The surface covered by this antibody Fv consisted of one face of a helix, the loop leading into it and the strands alongside. The helix offered aromatic, aliphatic and charged side chains, while the strands were mostly nonpolar. The target was the putative Se/S carrier protein-like domain-containing protein from Clostridiaceae, of which the sequence shown may be a single domain.

Target sequence: MKGYYIITFINTYEAMKAEKEIINNNINAIVMPTPTYITKSCGISLKIEVDDYEKLSKLIDEKSFSFKNIYLKEEEGFSVIV

Starting design: VH: QVQLQQSGPRLVRPSQTLSLTCAISGDSITRIFVIWSWIRQSPSRGLEWLGRTFYANQWYNDYAVSVKSRITVNPDTSRNQFTLQLNSVTPEDTALYYCARIGLINGEPVIDYWGQGTLVTVSS VL: QSALTQPASVSGSPGQSITISCTGTSSDVGKLYSVSWYQQHPDKAPKVLLYDVSRRPSGVSSRFSGSKSGNTASLTISGLQAEDQADYHCSSLGGEEAGVFGGGTKLTVL

In silico complex, binder last:
């Protein structure tokens, strides 16, 4: 199974703003429930396919949206990227 | 253009369930980047957020801690409306109830539309 | 759960300027991220007046302005008019809550 990125947020409004910005930059973002093993974040997250990472990293570098953390989820676990 | 029309009883007895409906025109309850909320207002507590629902590939609900054990907010896509149910009411739940939409204006979240308000009295 | 503190009432005469404050009640509210102001006339629903601290939606007079310094946001109404007599509510989008509101300020135009 291909990995994917999970973007977490402090609150729902930040998630909503981020989703709009990411989609406007032609990145496929899918809203998902925040996994229960990720704590102290709001209940919704964004899923981004690894194929879109180059576009996503550009938005991160440009500080185009606010987020709490970004994780890479793979078959048996996840790791904090940012 | 967007209008939120509230309906529901204005008098509820203690221990019963308060039930209100918010009908949406000029927008869809499943519109992306939008959150549908219930807010109440009383002289002693001012404006108080109660709960919300929104659609993002599935339905999400979130409720204020103070009422979380008693509240349900239900979307109804076929009627383009959402409801508030508040169980086991007491006189402290007497308030003016509003439904509201949170949308984005220039990328910023704002409560941009409010219903007309429903004064609900909880009394014997 | 945290509340924002507003004065219970303020007053002014036509033509004057008045300022209404909105202060966070804890250090966590020091992140007044997206402060909005709502005007509410008697028997009417609130109406958005300002958002994101100082931005005006279309149709709102430039007599209404907003600012934030530290943990306090301010609404200023210049050239006060009789029609400005209303309740004013601040709100902030912070933490995990859907938002918090101030207690409201009744403005009387004398």
């Amino acid at each position: 199974m291909k990995g994917y990125y999970i973007i977490t947020f402090i609150n729902t409004y930040e998630a909503m703003k981020a989703e709009k910005e990411i989609i406007n930059n032609n990145i496929n973002a899918i809203v998902m429930p925040t996994p229960t093993y990720i704590t102290k974040s709001c209940g919704i997250s964004l899923k981004i396919e690894v194929d879109d990472y180059e576009k996503l990293s550009k938005l991160i570098d440009e500080k185009s949206f606010s987020f709490k953390n970004i994780y890479l989820k793979e078959e048996e676990g996840f790791s904090v990227i940012v | 253009q967007v209008q939120l029309q509230q309906s529901g009883p204005r008098l509820v007895r203690p221990s019963q369930t308060l039930s209100l409906t918010c009908a949406i025109s000029g927008d869809s309850i499943t519109r992306i980047f939008v959150i549908w909320s219930w807010i109440r207002q009383s002289p002693s507590r001012g404006l108080e957020w109660l709960g919300r629902t929104f659609y993002a590939n599935q339905w999400y609900n979130d409720y204020a801690v103070s009422v979380k054990s008693r509240i349900t907010v239900n979307p109804d896509t076929s009627r383009n409306q959402f409801t508030l149910q508040l169980n086991s009411v007491t006189p402290e739940d007497t308030a003016l109830y509003y439904c509201a939409r949170i949308g984005l204006i220039n990328g910023e979240p704002v409560i941009d539309y409010w219903g007309q308000g429903t004064l609900v009295t909880v009394s014997s | 759960q945290s509340a924002l503190t507003q004065p219970a009432s303020v007053s002014g005469s036509p033509g004057q300027s008045i300022t209404i404050s909105c202060t966070g009640t804890s250090s966590d509210v020091g992140k007044l991220y997206s402060v909005s102001w709502y005007q509410q006339h008697p028997d009417k629903a609130p109406k958005v007046l300002l958002y994101d601290v100082s931005r005006r939606p279309s149709g709102v007079s430039s007599r209404f302005s907003g600012s934030k310094s530290g943990n306090t946001a301010s609404l200023t109404i210049s050239g006060l008019q009789a029609e400005d007599q209303a309740d004013y509510h601040c709100s902030s989008l912070g933490g995990e809550e859907a938002g918090v509101f101030g207690g409201g300020t009744k403005l009387t135009v004398l």

All structures and outcomes here came from computation, and none from experiment. Numbering runs sequentially along each chain rather than by an antibody scheme. Binder residues are labelled heavy or light, and all others belong to the target. Each design was made from, and compared with, the best one so far, called the parent.

In the starting model, heavy Phe33, heavy Ile35 and the CDR-H3 loop lay along the target helix, where heavy Glu108 formed a salt bridge with Lys17. CDR-H2 covered Thr12 and the strand residues Val31 and Ile44, and CDR-L3 met Asn11 and Tyr13.

## Design 1: heavy I102V/P109V

With heavy I102V/P109V in place, the binder was predicted to outperform the starting design by a wide margin. Both replacements lay in CDR-H3. Heavy Ile102 had rested against Tyr13, whereas the shorter valine only grazed Tyr13 and Met16. Heavy Val109 kept the proline's contacts with Tyr13 and Lys17. Elsewhere, heavy Phe33 left Lys20 for Ala15, Val31 and Ile44, heavy Ile35 lost Met16, and heavy Tyr60 lost Val31.

Trimming a side chain and lifting proline's backbone constraint may have let the loop settle better, but neither replacement could be credited alone. This design became the parent.

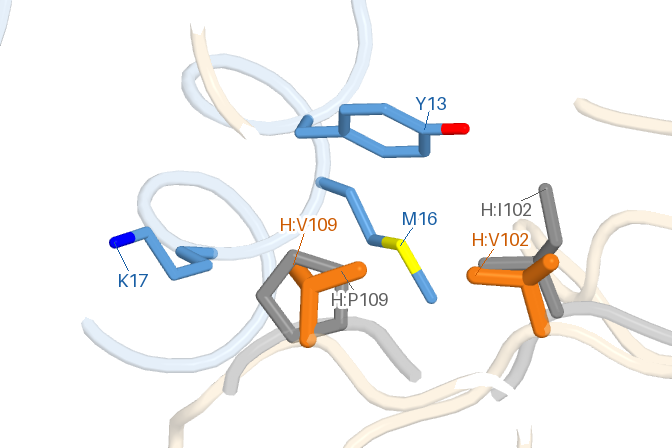
Heavy I102V/P109V is shown beside target Tyr13, Met16 and Lys17, with old side chains in gray, new ones in orange and target residues in blue. Dashes in these pictures mark polar contacts in a single prediction; the text follows the consensus of the predictions, so the two can differ.

## Design 2: heavy V109Y

I'd call heavy V109Y a loser for predicted binding, and the loss was large. The valine had fitted against Tyr13 and Lys17, but the tyrosine variant could not be placed reliably on the target, so its contacts were unknown. A space that accepted proline or valine was probably too tight for an aromatic ring. The parent was kept.

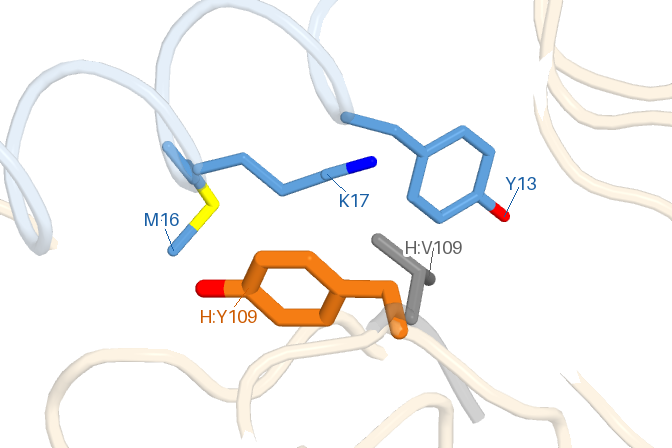
Heavy V109Y is shown with target Tyr13, Met16 and Lys17.

## Design 3: heavy V109P/light G94L

Honestly, the heavy V109P/light G94L mutant looked like a long step backward in the predictions. The restored proline touched Tyr13 and Lys17, as the valine had. In CDR-L3, the parent's light Gly94 had made a backbone hydrogen bond to Asn11, while the leucine found no lasting contact. Hydrogen bonds to Tyr13 from heavy Arg52 and the backbone of light Ala98 also disappeared, although heavy Val102 settled against that ring.

Leucine may have distorted the light-chain loop, and proline may have added a cost of its own. Neither was carried forward.

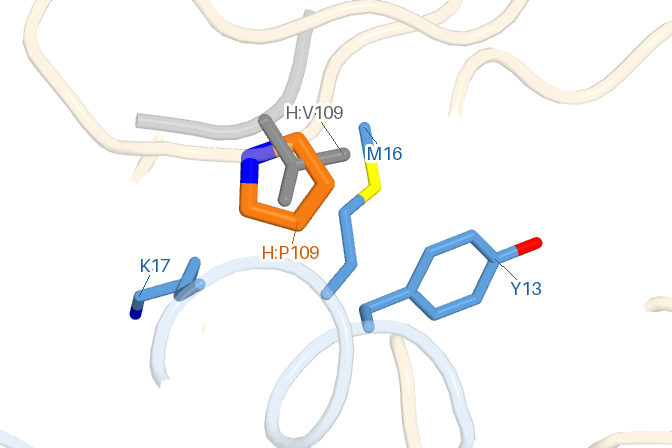
Heavy V109P is shown with target Tyr13, Met16 and Lys17.

## Design 4: heavy F54Y/light E96R

With heavy F54Y/light E96R in place, the binder was predicted to fall far short of the parent. Heavy Phe54 in CDR-H2 had lain against Thr12 and Ile44, while light Glu96 in CDR-L3 had no regular partner on the target. The variant gave no trustworthy model of the complex. Burying a hydroxyl near Ile44 could have been costly, as could reversing a charge in CDR-L3, and both replacements were dropped.

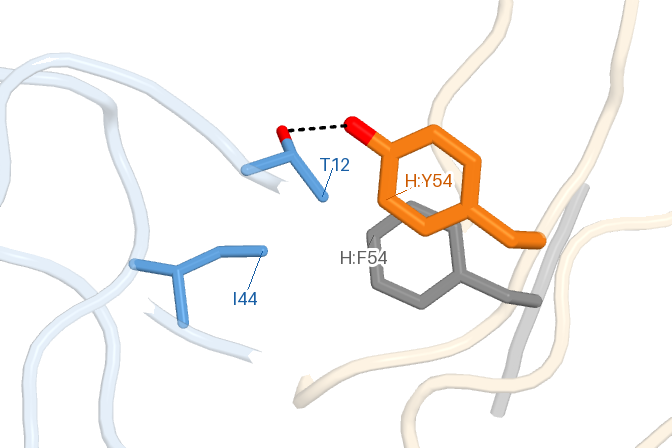
Heavy F54Y is shown with target Thr12 and Ile44.

## Design 5: heavy I35V/G103I

I'd call heavy I35V/G103I a winner for predicted binding. In CDR-H1, heavy Ile35 had touched Tyr13, and the smaller valine reached both Tyr13 and Met16. In CDR-H3, heavy Gly103 had brushed Met16, but the isoleucine made no consistent contact. Heavy Phe33 returned to Lys20, giving up Ala15, Val31 and Ile44, while heavy Arg52 leaned onto Tyr13 and heavy Tyr60 regained Val31.

That a smaller side chain reached more of the target suggested a shift in how the binder sat. Either replacement could have caused it, and both passed into the new parent.

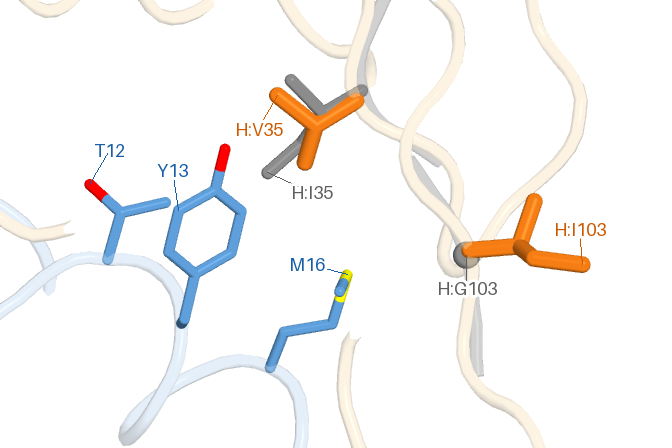
Heavy I35V/G103I is shown with target Thr12, Tyr13 and Met16.

## Design 6: heavy F33E/light G95N

The heavy F33E/light G95N mutant looked like a major setback for computed binding. Heavy Phe33 had spanned Met16, Glu19 and Lys20, and the backbone of light Gly95 had hydrogen-bonded to Asn11. No dependable arrangement emerged for the variant. Glutamate presumably removed nonpolar cover and brought a like charge near Glu19, while asparagine may have disturbed a turn suited to glycine. The parent stood.

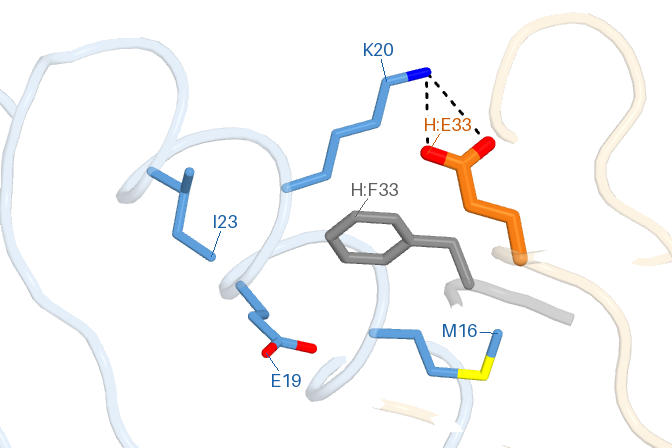
Heavy F33E is shown with target Met16, Glu19, Lys20 and Ile23.

## Design 7: heavy F54N/E108Y

With heavy F54N/E108Y in place, the binder was expected to underperform the parent severely. The replacements removed the ring that met Thr12 and Ile44 and the carboxylate that paired with Lys17, and the binder's position became uncertain. Asparagine offers little nonpolar surface and tyrosine normally carries no charge, so either could have explained the decline. Neither was retained.

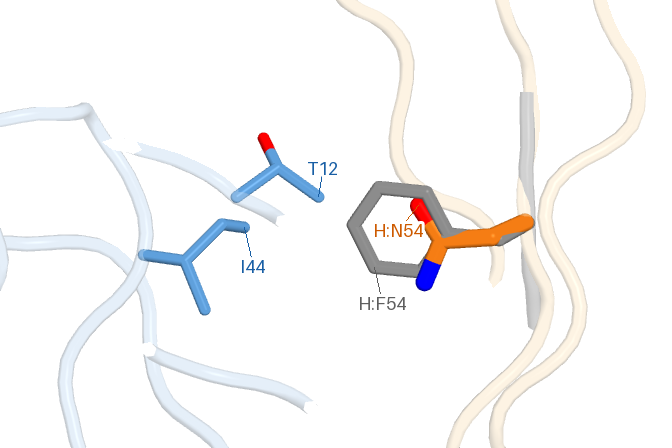
Heavy F54N is laid onto the parent's pose beside target Thr12 and Ile44.

## Design 8: heavy Y60A

I'd call heavy Y60A a loser for modelled binding. This CDR-H2 tyrosine had stretched across Val31, Met32, Pro33 and Ile44, whereas alanine reached only Ile44. Heavy Asn57 gained contact with Ile30, and heavy Gln58 hydrogen-bonded to the backbone of Val31, but these did not make up the difference. The nonpolar strands seemed to reward a broad side chain, and the tyrosine stayed.

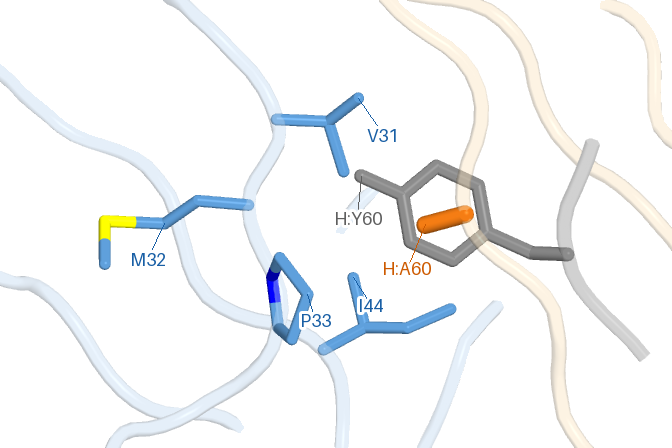
Heavy Y60A is shown with target Val31, Met32, Pro33 and Ile44.

## Design 9: heavy F33Y/L104D

Honestly, the heavy F33Y/L104D mutant looked far weaker than the parent in the predictions. Heavy Phe33 had covered Met16, Glu19 and Lys20, and heavy Leu104 in CDR-H3 had nestled among Met16, Lys17 and Lys20. The new side chains could not be located with confidence.

Aspartate might seem a natural partner for lysines, but the leucine had probably used their hydrocarbon stems, together with the methionine, as a greasy surface. The added hydroxyl at heavy position 33 may also have hurt. The parent was unchanged.

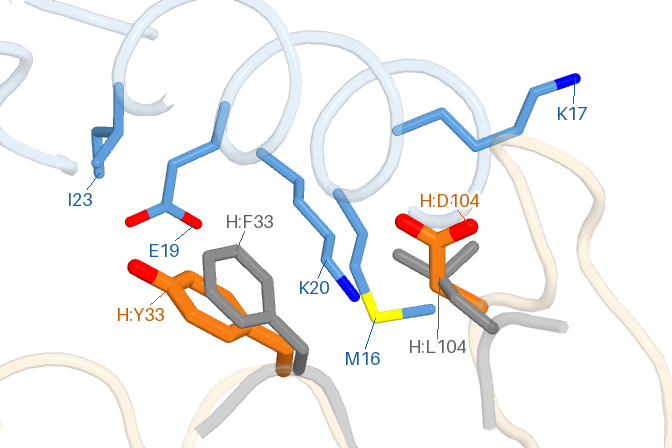
Heavy F33Y/L104D is laid onto the parent's pose beside target Met16, Lys17, Glu19, Lys20 and Ile23.

## Design 10: heavy L104A

With heavy L104A in place, the binder was predicted to trail the parent by a long way. No convincing complex was obtained once the leucine among Met16, Lys17 and Lys20 was cut back to a methyl group. Because this lone replacement added no charge or polarity, it suggested that the leucine's bulk and reach mattered. Leucine was kept.

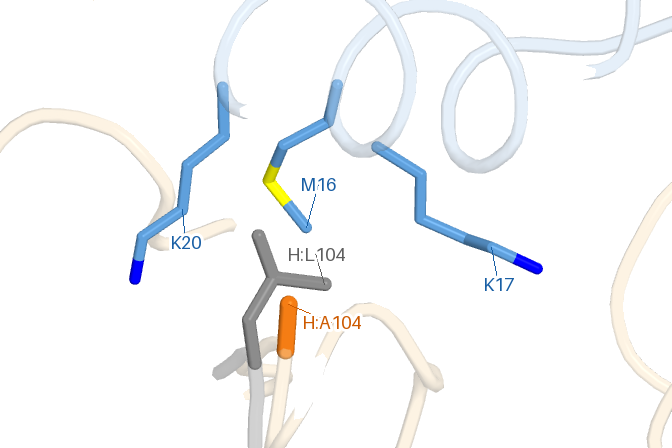
Heavy L104A is laid onto the parent's pose beside target Met16, Lys17 and Lys20.

## Design 11: light G94S

I'd call light G94S a loser by a wide margin for predicted binding. In this parent, light Gly94 made only glancing contact with Asn11, yet the serine variant had no well-defined placement. So slight a contact did not explain the result. The loop may have needed glycine's backbone freedom or small size, which would also fit the leucine in design 3. Glycine remained.

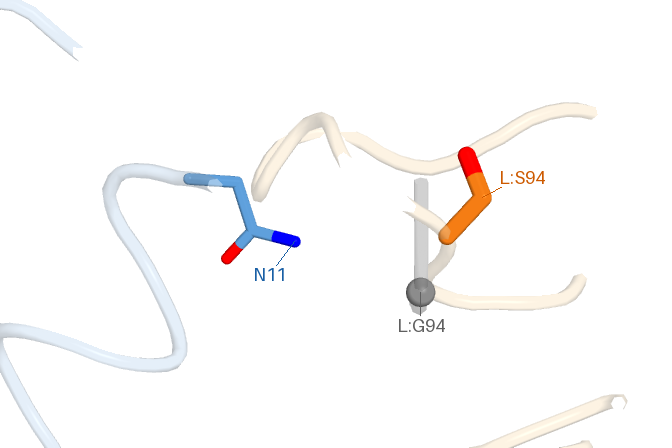
Light G94S is laid onto the parent's pose beside target Asn11.

## Design 12: heavy I32R

The heavy I32R mutant looked like an improvement in computed binding. Heavy Ile32 in CDR-H1 had made no sustained contact with the target, whereas arginine formed a salt bridge with Glu19. Heavy Asn57 and heavy Tyr60 also gained hydrogen bonds to the backbone of Val31. A polar partner for Glu19 apparently put an idle position to use, and this design became the parent.

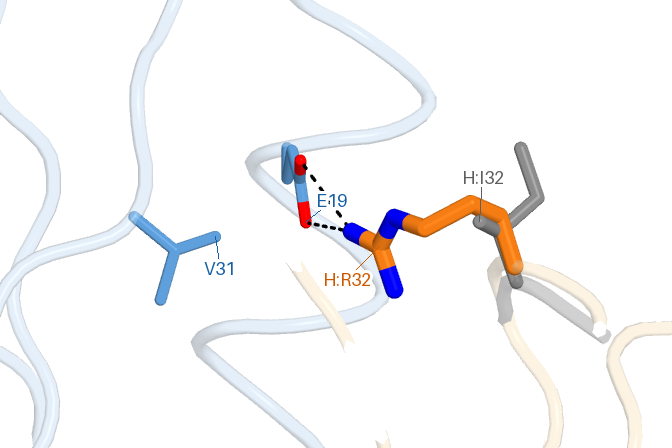
Heavy I32R is shown with target Glu19 and Val31.

## Design 13: heavy L104Q

With heavy L104Q in place, the binder was predicted to do much worse than the parent. The leucine had lain against Met16, Lys17 and Lys20, and with glutamine the binding geometry was unresolved. Glutamine is roughly as large as leucine but ends in a polar amide. Taken with the alanine result, this implied that the site needed hydrophobic character as well as size. The replacement was discarded.

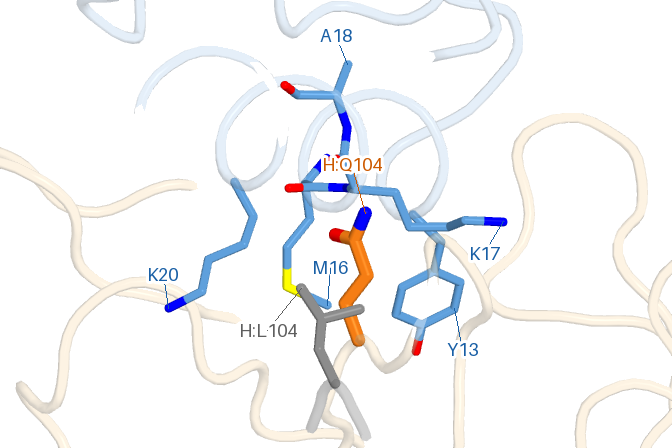
Heavy L104Q is laid onto the parent's pose beside target Tyr13, Met16, Lys17, Ala18 and Lys20.

## Design 14: heavy R32N

I'd call heavy R32N about neutral for predicted binding. The salt bridge to Glu19 gave way to a hydrogen bond with the same residue. Heavy Phe33 exchanged Lys20 for Ala15 and Val31, heavy Gln58 met Pro33, and heavy Asn57 lost its hydrogen bond to the Val31 backbone. A neutral donor seemed to serve Glu19 about as well as a positive charge did. With no clear gain, the parent kept its arginine.

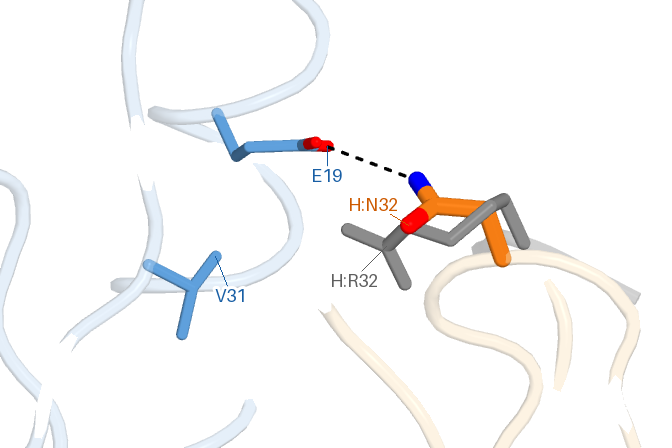
Heavy R32N is shown with target Glu19 and Val31.

## Design 15: heavy F33D/light A98F

Honestly, the heavy F33D/light A98F mutant looked like a large step backward for modelled binding. Heavy Phe33 had extended over Met16, Glu19, Lys20 and Ile23, and light Ala98 in CDR-L3 had tucked against Asn11 and Tyr13. The variant yielded no reliable structure with the target. Aspartate may have been repelled by Glu19, and phenylalanine may have crowded the alanine's niche, but the effects could not be separated. Neither replacement was adopted.

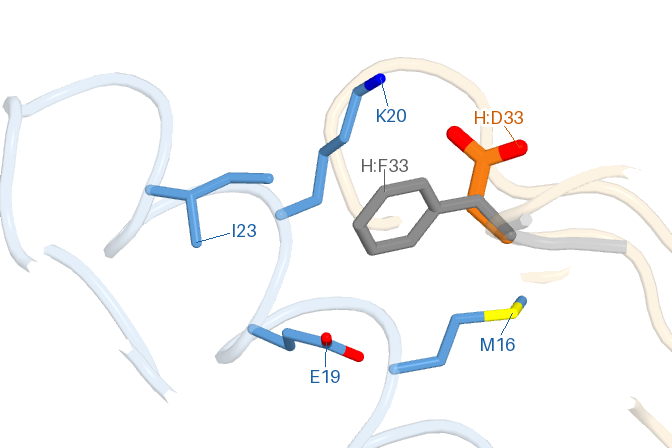
Heavy F33D is laid onto the parent's pose beside target Met16, Glu19, Lys20 and Ile23.

## What the predictions favored

The best overall was design 12, which carried heavy I32R/I35V/I102V/G103I/P109V and an unchanged light chain. It was predicted to bind far better than the start, and its interface was modelled with confidence.

Final design: VH: QVQLQQSGPRLVRPSQTLSLTCAISGDSITRRFVVWSWIRQSPSRGLEWLGRTFYANQWYNDYAVSVKSRITVNPDTSRNQFTLQLNSVTPEDTALYYCARVILINGEVVIDYWGQGTLVTVSS VL: QSALTQPASVSGSPGQSITISCTGTSSDVGKLYSVSWYQQHPDKAPKVLLYDVSRRPSGVSSRFSGSKSGNTASLTISGLQAEDQADYHCSSLGGEEAGVFGGGTKLTVL

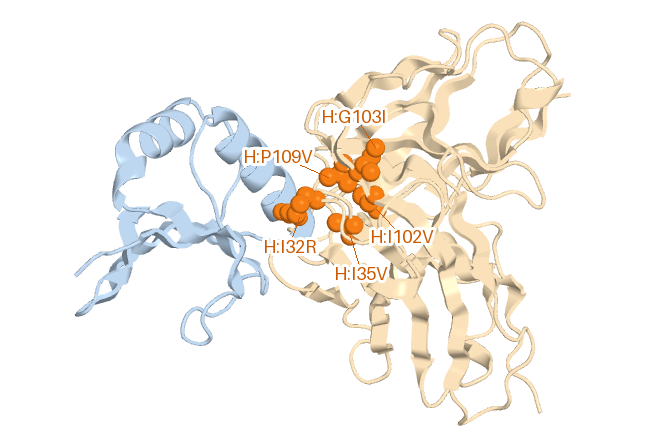
The whole final complex is shown with the target in pale blue, the binder in pale orange and the side chains that differ from the start as orange spheres.

Along the target helix, the predictions favored nonpolar cover, with heavy Phe33 and heavy Leu104 over Met16 and the neighboring lysines. Compact valines at heavy positions 35, 102 and 109 surrounded Tyr13, although they, like heavy Ile103, arrived in paired replacements. Polar partners complemented this core: arginine or asparagine at heavy position 32 for Glu19, and heavy Glu108 for Lys17.

On the strands, the preferred design had aromatic rings at heavy positions 54 and 60, with the more direct evidence for heavy Tyr60. Hydrogen bonds ran from heavy Asn57 and heavy Tyr60 to the Val31 backbone, from heavy Arg52 to Tyr13, and from heavy Asp62 in the framework to Thr12. Asn11 was held by the backbones of light Leu93 and light Gly95, and glycine was favored between them at light position 94.

The predictions argued most directly against a small or polar residue at heavy position 104, a bulky ring at heavy 109, truncation at heavy 60 and even a small side chain at light 94. Acids at heavy 33, more polar residues at heavy 54 and larger ones at light 95 or 98 also looked best avoided, though each was tested only alongside another replacement.